# Antibody replacements at a phage tail collar domain interface

The target was a phage tail collar domain protein from Eubacteriales.

Target sequence: MDIEYYIGGIVLFPYNFAPAGWAPCQGQILQISQYQALFALIGATYGGDGRTTFALPNLKGASPLPDMGYYIATIGIFPTRP

Starting Fv, numbered sequentially along each chain: VH: QVQLQESGPGLVKPSETLSLTCTVSGGSISGGVYLWGWIRQPPGKGLEWIGSILPRGYAYYNPSLKSRVTISVDTSKNQFSLKMNSMTAADTAVYYCARADFEYDYSTNTLNSSYFAYWGQGTLVTVSS VL: QSALTQPPSVSGAPGQRVAISCTGSSANIGAYGSVHWYQQLPRTAPKLLIYGSSKRPSGVPDRFSGSQSGTSASLVITGLQPEDEADYFCQSAGSNFLDAVFGTGTKVTVL

Predicted complex (target, then binder):
Amino acid sequence: MDIEYYIGGIVLFPYNFAPAGWAPCQGQILQISQYQALFALIGATYGGDGRTTFALPNLKGASPLPDMGYYIATIGIFPTRP
Amino acid sequence: QVQLQESGPGLVKPSETLSLTCTVSGGSISGGVYLWGWIRQPPGKGLEWIGSILPRGYAYYNPSLKSRVTISVDTSKNQFSLKMNSMTAADTAVYYCARADFEYDYSTNTLNSSYFAYWGQGTLVTVSS
Amino acid sequence: QSALTQPPSVSGAPGQRVAISCTGSSANIGAYGSVHWYQQLPRTAPKLLIYGSSKRPSGVPDRFSGSQSGTSASLVITGLQPEDEADYFCQSAGSNFLDAVFGTGTKVTVL
């Protein structure tokens, strides 16, 4: 499915796997060098050292619906602001 | 268009702390994906990056100045600030604030290095007794 | 974390072509970045002239062009005009794409 999302958009999916271009929001540490655009958007707000690493939000268990999880877009449209 | 304006004292005594503020108008510091930076230029010399701040991230500093520099943001006033401790005559310079923009490369899904798209007019800071 | 190297000065007559080199290393220009260029007219703030190594912001004449190869970049001014007499600085990231490193600066003199 060719749906474009803004990078850093968080969506609730009923999957037990992350679709290509998405990562589960489970607080994991990512390398800035591999997720530069996502880091520019969220920074080290959720952890990491802010120099080589940063963390995703930890929304494990925060779903308002059973058997659904939060996922963050790691590729997509880079948001521009007016 | 976004506009930036430096404010603060033009004269600082040796060993004291410089405190400058950049006021942003025509746009919001929290309203986009930008670095907000400080750059200085000693009279007759080149440009030296001091540091930049991502409002949702960390401040990033020139390693040669890091030990005495702090950059902060106040989103409620739409301002960001520079503090530089232990000023000496060598710190006499024009100080600029600037907004750095990113360029996203869709072919590689990466950001290129940032560039300073908008600059304040600069403020001369003289370090003298 | 050294400054990018530029010639201290270049000169040309009106209408001529001048080129300004910007030399870095694998730790800055070669790492994650493009090279950007700024024009600083006397007693004014720097102004973005070229970004992304070769792109011109709106309002910058097409006689200004930029290029990058490896760890070096070049700014070319064709059809040199008297108002082009200014200082020119290149800039890249440092070892982190959020850091910035400026070049040493080049004075362009129009003869």

All structures and effects described here came from computation, and none was measured in an experiment.

## CDR-H3 and neighbouring loops

The first step combined VH Y60S, Y106S and N109V with VL Y32F, and predicted affinity was lower. VH Tyr60 had rested against target Phe39 and hydrogen-bonded to the Gly50 backbone, while VH Tyr106 did likewise with target Ile77 and the Phe78 backbone. VH Asn109 had met target Ile75, and VL Tyr32 grazed target Gln36. The variant could not be placed reliably, leaving its contacts unknown.

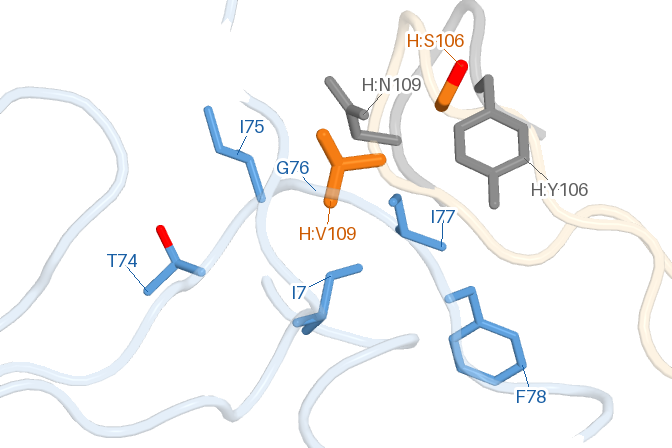
VH N109V and Y106S near target Ile75, Ile77 and Phe78, with old side chains gray, new ones orange and target residues blue. Here and below, any dashes link polar atoms that lie close in one sampled model; the description keeps to bonds found in a majority of the models.

Pairing VH Y104K with L111T also lowered predicted affinity. Both original residues had covered target Ala37 and Phe78, with the tyrosine also reaching Ile7 and the leucine Gln36. No dependable structure emerged, but a charged lysine and a small polar threonine probably suited this largely nonpolar patch poorly.

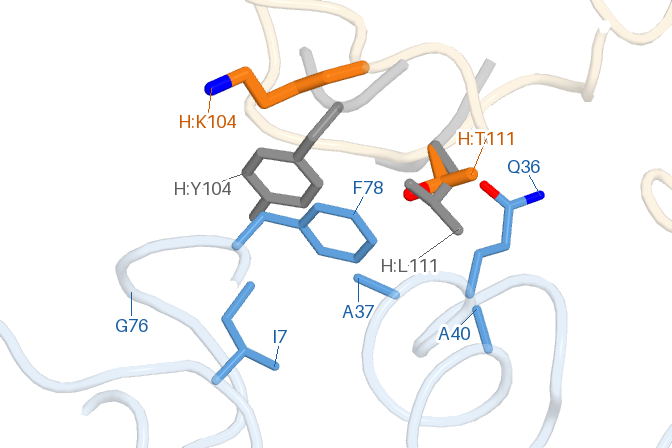
VH L111T and Y104K, laid onto the earlier pose, beside target Gln36, Ala37 and Phe78.

With VH L54I, G57V, Y104R and T110S, predicted affinity was again lower. VH Leu54 had brushed target Phe39 and Ala40, VH Gly57 had skirted target Gly43 and Ala44, and VH Thr110 had no lasting contact. The new arrangement was uncertain, although exchanging the VH Tyr104 ring for a positive charge was once more a plausible cause.

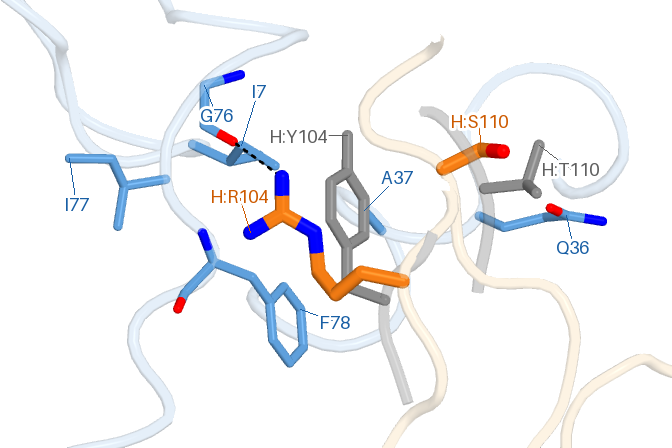
VH Y104R and T110S with target Ile7, Gln36, Ala37 and Phe78.

VH L54P, Y58F and Y104N together with VL Y32E gave much lower predicted affinity, leaving the starting design as the incumbent. VH Tyr58 had leaned on target Ala44. With no trustworthy model of the variant, loss of the VH Tyr104 ring and proline-induced strain in CDR-H2 remained only possible explanations.

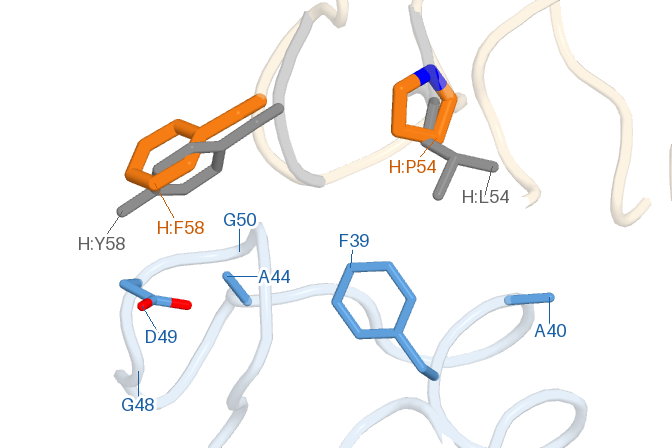
VH Y58F and L54P, superimposed on the earlier pose, near target Phe39, Ala40 and Ala44.

## CDR-H2, CDR-L3 and VH position 109

The next step introduced VH R56A, Y58D and Y106G with VL N96F; predicted affinity was higher, and this variant became the incumbent. VH Asp58 lay against target Gly43 and Ala44 and hydrogen-bonded to the Ala44 backbone, a role suited to a short carboxylate. VL Phe96 reached target Ile32 and Arg51, where asparagine had made no stable contact. VH Ala56, like the arginine, only skimmed the target. VH Gly106 gave up the tyrosine's contacts, while VH Asn109 gained a bond to the target Thr74 backbone. No replacement could be credited alone.

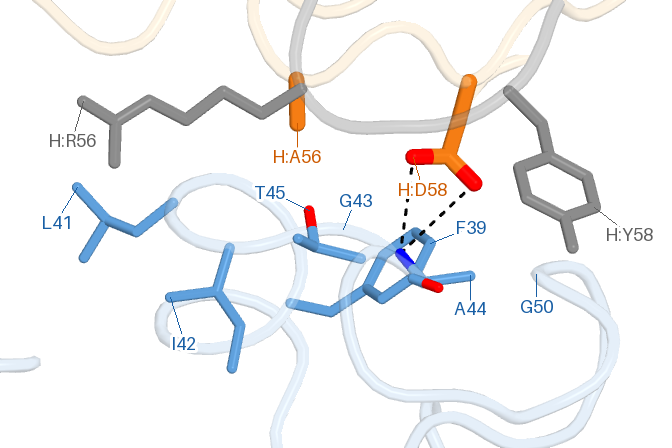
VH Y58D and R56A alongside target Leu41 to Thr45.

Predicted affinity was much lower after VH V33H and VL F96Q. VH Val33 had nestled among target Ala40, Leu41 and Phe78, and VL Phe96 against target Ile32 and Arg51. The variant's placement was unresolved, but both replacements put polar groups where nonpolar ones had fitted, a likely cost.

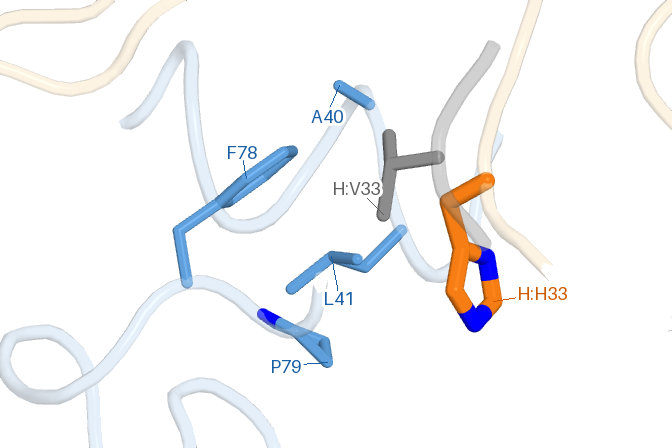
VH V33H among target Ala40, Leu41, Phe78 and Pro79.

VH P55R and N109Y raised predicted affinity, and both were carried forward. VH Tyr109 kept the asparagine's contact with target Ile75, traded its Thr74 hydrogen bond for packing against Tyr35 and Thr74, and formed main-chain bonds with Gln36 and Ala37. VH Arg55 lightly met target Leu41, where proline had made no lasting contact. Elsewhere, VH Gly106 bonded to the target Gly76 backbone, VH Thr110 met target Gln36 and VH Tyr60 met target Arg51, although VH Tyr104 left target Ile7. The larger ring may have helped seat CDR-H3.

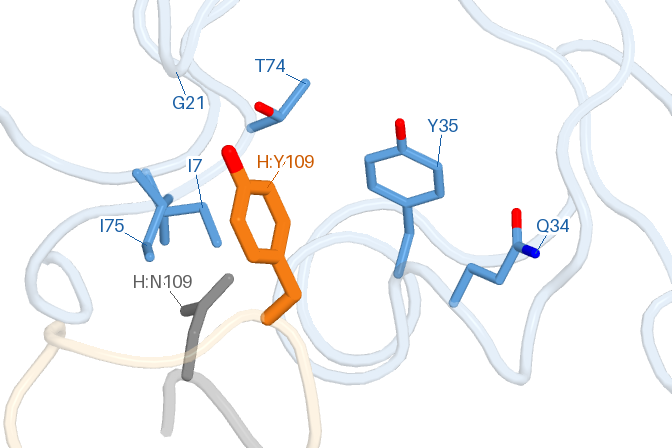
VH N109Y with target Tyr35, Thr74 and Ile75.

A step comprising VH S28K and Y60F with VL F96Y and D99N lowered predicted affinity. Lacking a hydroxyl, VH Phe60 kept its packing but lost the bond to target Gly50. Neutral VL Asn99 lost the aspartate's salt bridge to target Arg51, and VL Tyr96 exchanged packing for a bond to that arginine's backbone. VH Lys28 dropped a marginal contact with target Arg81. The lost polar interactions probably outweighed the new one.

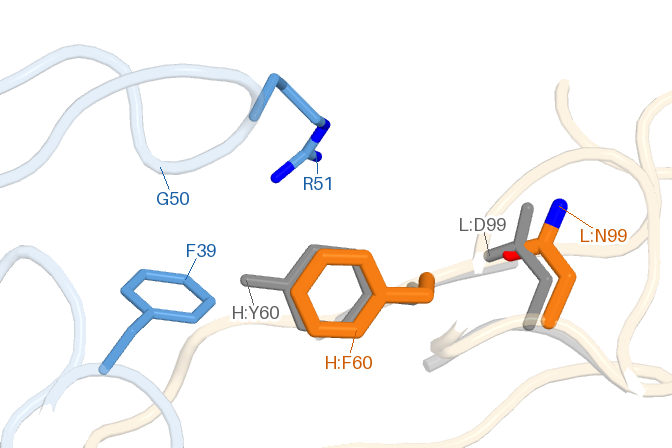
VH Y60F and VL D99N beside target Phe39, Gly50 and Arg51.

VH A56G, D58N, Y109N and S114A left predicted affinity far lower. VH Asn109 returned to its earlier contacts with target Thr74 and Ile75, abandoning Tyr35, Gln36 and Ala37. VH Asn58 still bonded to target Ala44 but no longer packed there, and neither VH Gly56 nor VH Ala114 engaged the target. The main-chain bond between VH Gly31 and target Arg81 also disappeared. This supported a role for VH Tyr109 without isolating it.

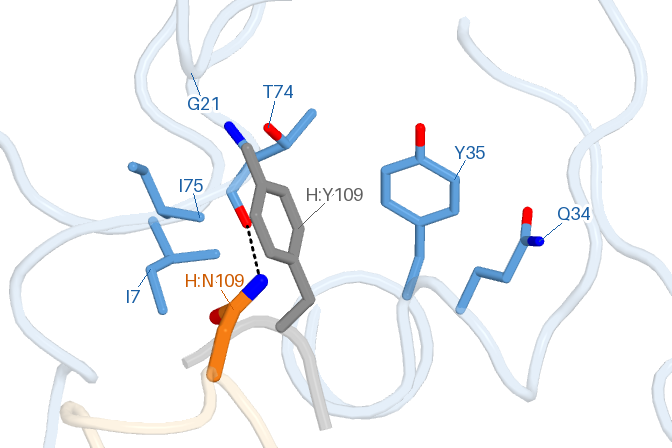
VH Y109N near target Tyr35, Thr74 and Ile75.

## The Phe78 patch of the target and its surroundings

When VH A56S, F102W and L111R were combined with VL S95I, predicted affinity was much lower. VH Phe102 had covered target Ala40 and Phe78, and VH Leu111 target Gln36, Ala37 and Phe78; the other positions made only glancing contacts. No reliable complex was obtained, but extra bulk and charge were plausibly hard to accommodate here.

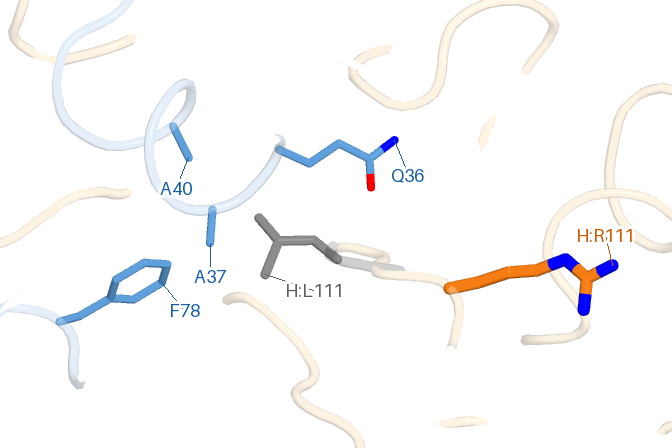
VH L111R, overlaid on the earlier pose, with target Gln36, Ala37, Ala40 and Phe78.

VH F102I with G106P sharply lowered predicted affinity. VH Ile102 lost target Ala40 and only grazed Phe78, suggesting that a branched chain could not match the ring's reach. VH Pro106, which lacks an amide hydrogen and restricts the backbone, lost glycine's bond to target Gly76. VH Gly31 and Tyr109 also parted from target Arg81 and Tyr35, respectively.

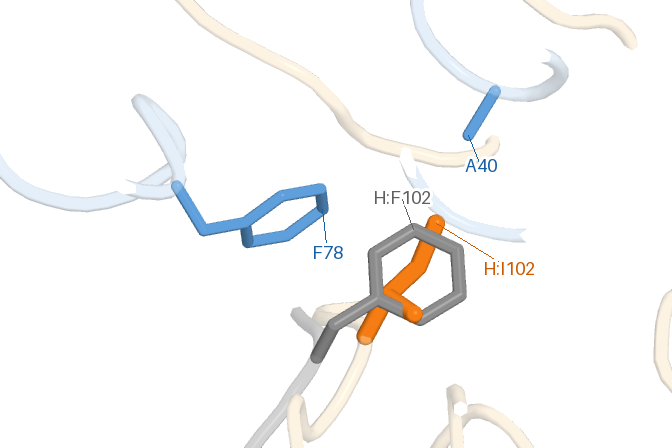
VH F102I beside target Ala40 and Phe78.

The replacements VH S28L, A56L and D105L plus VL L98F produced much lower predicted affinity. The original VH residues had lain at the margins, near target Arg81, the stretch around Ile42, and Ile77, respectively, whereas VL Leu98 pressed against target Phe39. The variant's geometry was too uncertain for contacts to explain the drop.

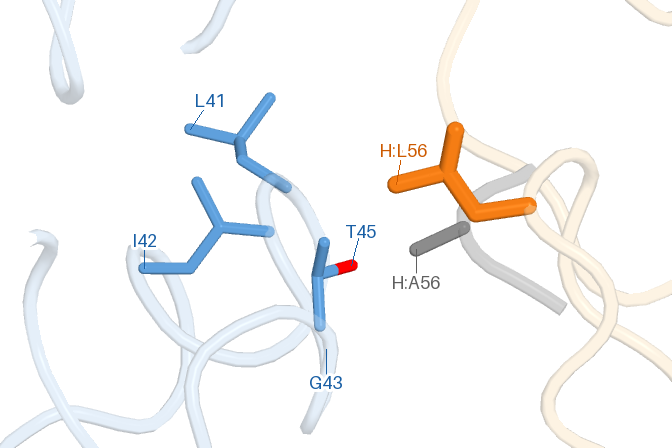
VH A56L near target Leu41, Ile42, Gly43 and Thr45.

After VH Y109G and VL F96L, predicted affinity was lower than the incumbent's. VH Gly109 had only a faint contact with target Ala37 in place of the tyrosine's network. VL Leu96 held neither target Ile32 nor Arg51, and the VL Asp99 salt bridge vanished. A new bond from the VH Ala59 backbone to target Arg51 apparently did not compensate for removing both rings.

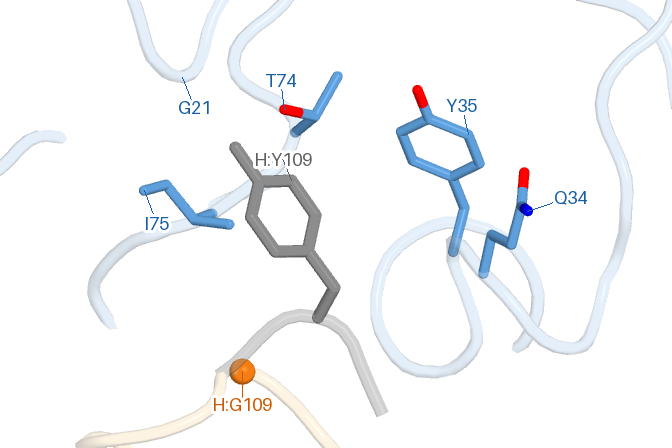
VH Y109G with target Tyr35, Thr74 and Ile75.

Combining VH R55L, F102H and Y104R with VL F96L made predicted affinity much lower. VH Phe102 and Tyr104 had both rested on target Phe78, the tyrosine also bonding to the Gly76 backbone. The new contacts could not be established, but making both residues more polar was a likely penalty, alongside loss of the VL Phe96 ring.

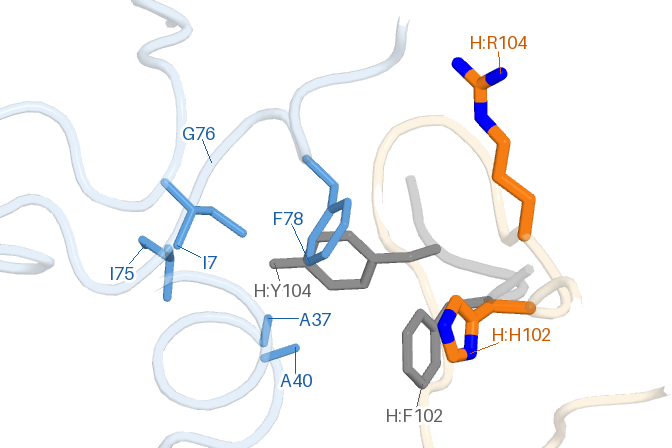
VH Y104R and F102H near target Ala37, Ala40, Gly76 and Phe78.

## VH positions 58 and 106 and the VL loops

For VH D58M and G106T, predicted affinity was far lower. VH Met58 merely brushed target Ala44 and Gly50, without aspartate's hydrogen bond, and VH Thr106 lost the bond to target Gly76. VH Leu54 also withdrew from target Phe39 and Ala40, and VH Gly31 from target Arg81, suggesting a wider disturbance.

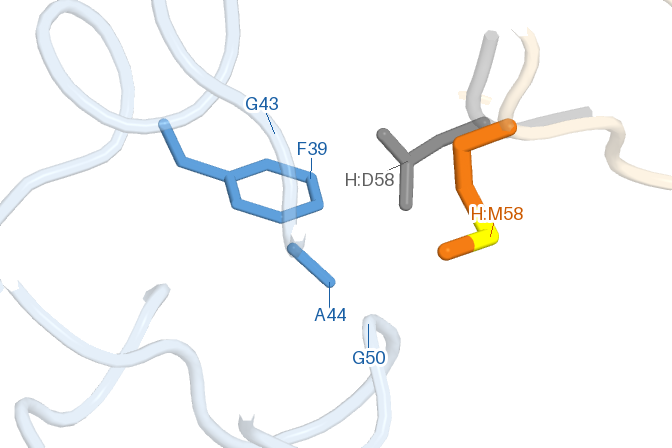
VH D58M beside target Phe39, Gly43, Ala44 and Gly50.

VH D58S and G106Y, accompanied by VL P57A and S95G, likewise gave much lower predicted affinity. VH Ser58 kept the bond to target Ala44 but not the packing. VH Tyr106 recovered target Ile77 and Phe78 in place of Gly76, while VH Tyr109 lost target Tyr35 and its Gln36 bond, so the two tyrosines may have been poorly compatible. Neither new VL residue contacted the target steadily.

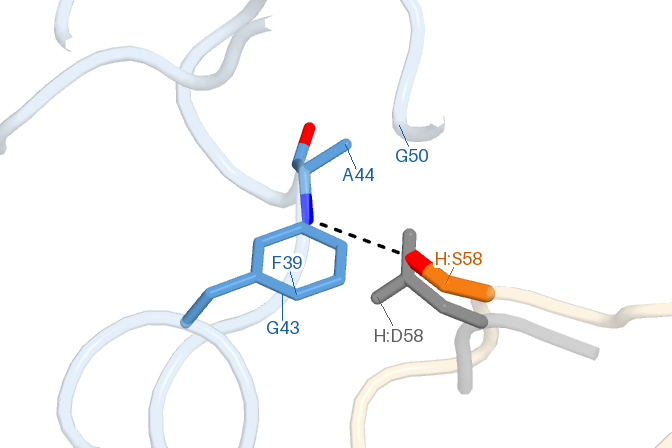
VH D58S with target Phe39, Gly43, Ala44 and Gly50.

VH A100G with VL G33D, G94E and D99E yielded higher predicted affinity and became the incumbent. VL Glu99 preserved the salt bridge to target Arg51, and the other positions had no stable target contact before or after. VH Tyr60 lost its packing against target Arg51, as did VL Phe97 against target Ile32. The contacts did not explain the gain, although added negative charge might have complemented that arginine.

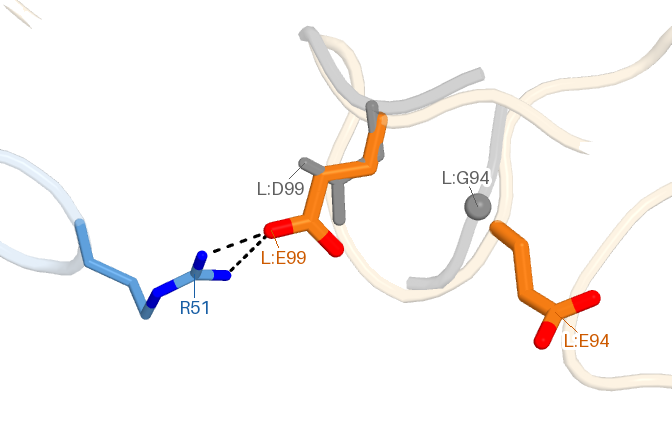
VL D99E and G94E with target Arg51.

## The whole interface

This last incumbent was the best design, with much higher predicted affinity than the start. It carried VH P55R, R56A, Y58D, A100G, Y106G and N109Y, and VL G33D, G94E, N96F and D99E.

Final sequences: VH: QVQLQESGPGLVKPSETLSLTCTVSGGSISGGVYLWGWIRQPPGKGLEWIGSILRAGDAYYNPSLKSRVTISVDTSKNQFSLKMNSMTAADTAVYYCARGDFEYDGSTYTLNSSYFAYWGQGTLVTVSS VL: QSALTQPPSVSGAPGQRVAISCTGSSANIGAYDSVHWYQQLPRTAPKLLIYGSSKRPSGVPDRFSGSQSGTSASLVITGLQPEDEADYFCQSAESFFLEAVFGTGTKVTVL

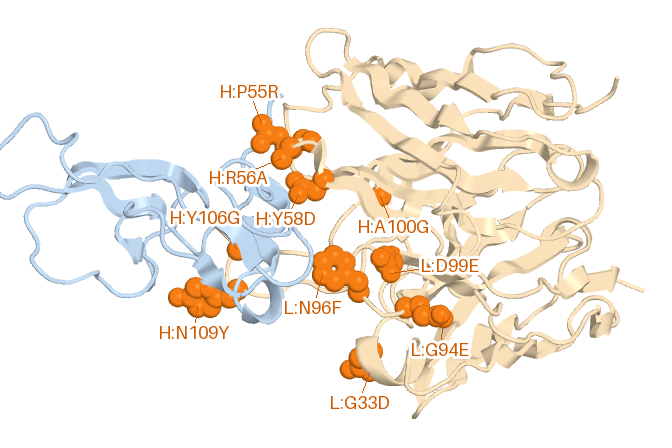
The final complex, with the target pale blue, the binder pale orange and side chains that differ from the start as orange spheres.

Because replacements always came in groups, individual preferences remained inferences. The predictions favored nonpolar and aromatic cover for target Ala37, Ala40 and Phe78 from VH Val33, Phe102, Tyr104 and Leu111. Around this core, they favored tyrosine at VH 109 against target Tyr35, Thr74 and Ile75, and bonds to the target backbone from aspartate at VH 58, tyrosine at VH 60 and glycine at VH 106. Target Arg51 was best matched by phenylalanine at VL 96 and an acid at VL 99. The predictions argued against adding charge or polarity to the core, removing its rings, enlarging VH Gly106 or neutralizing VL 99.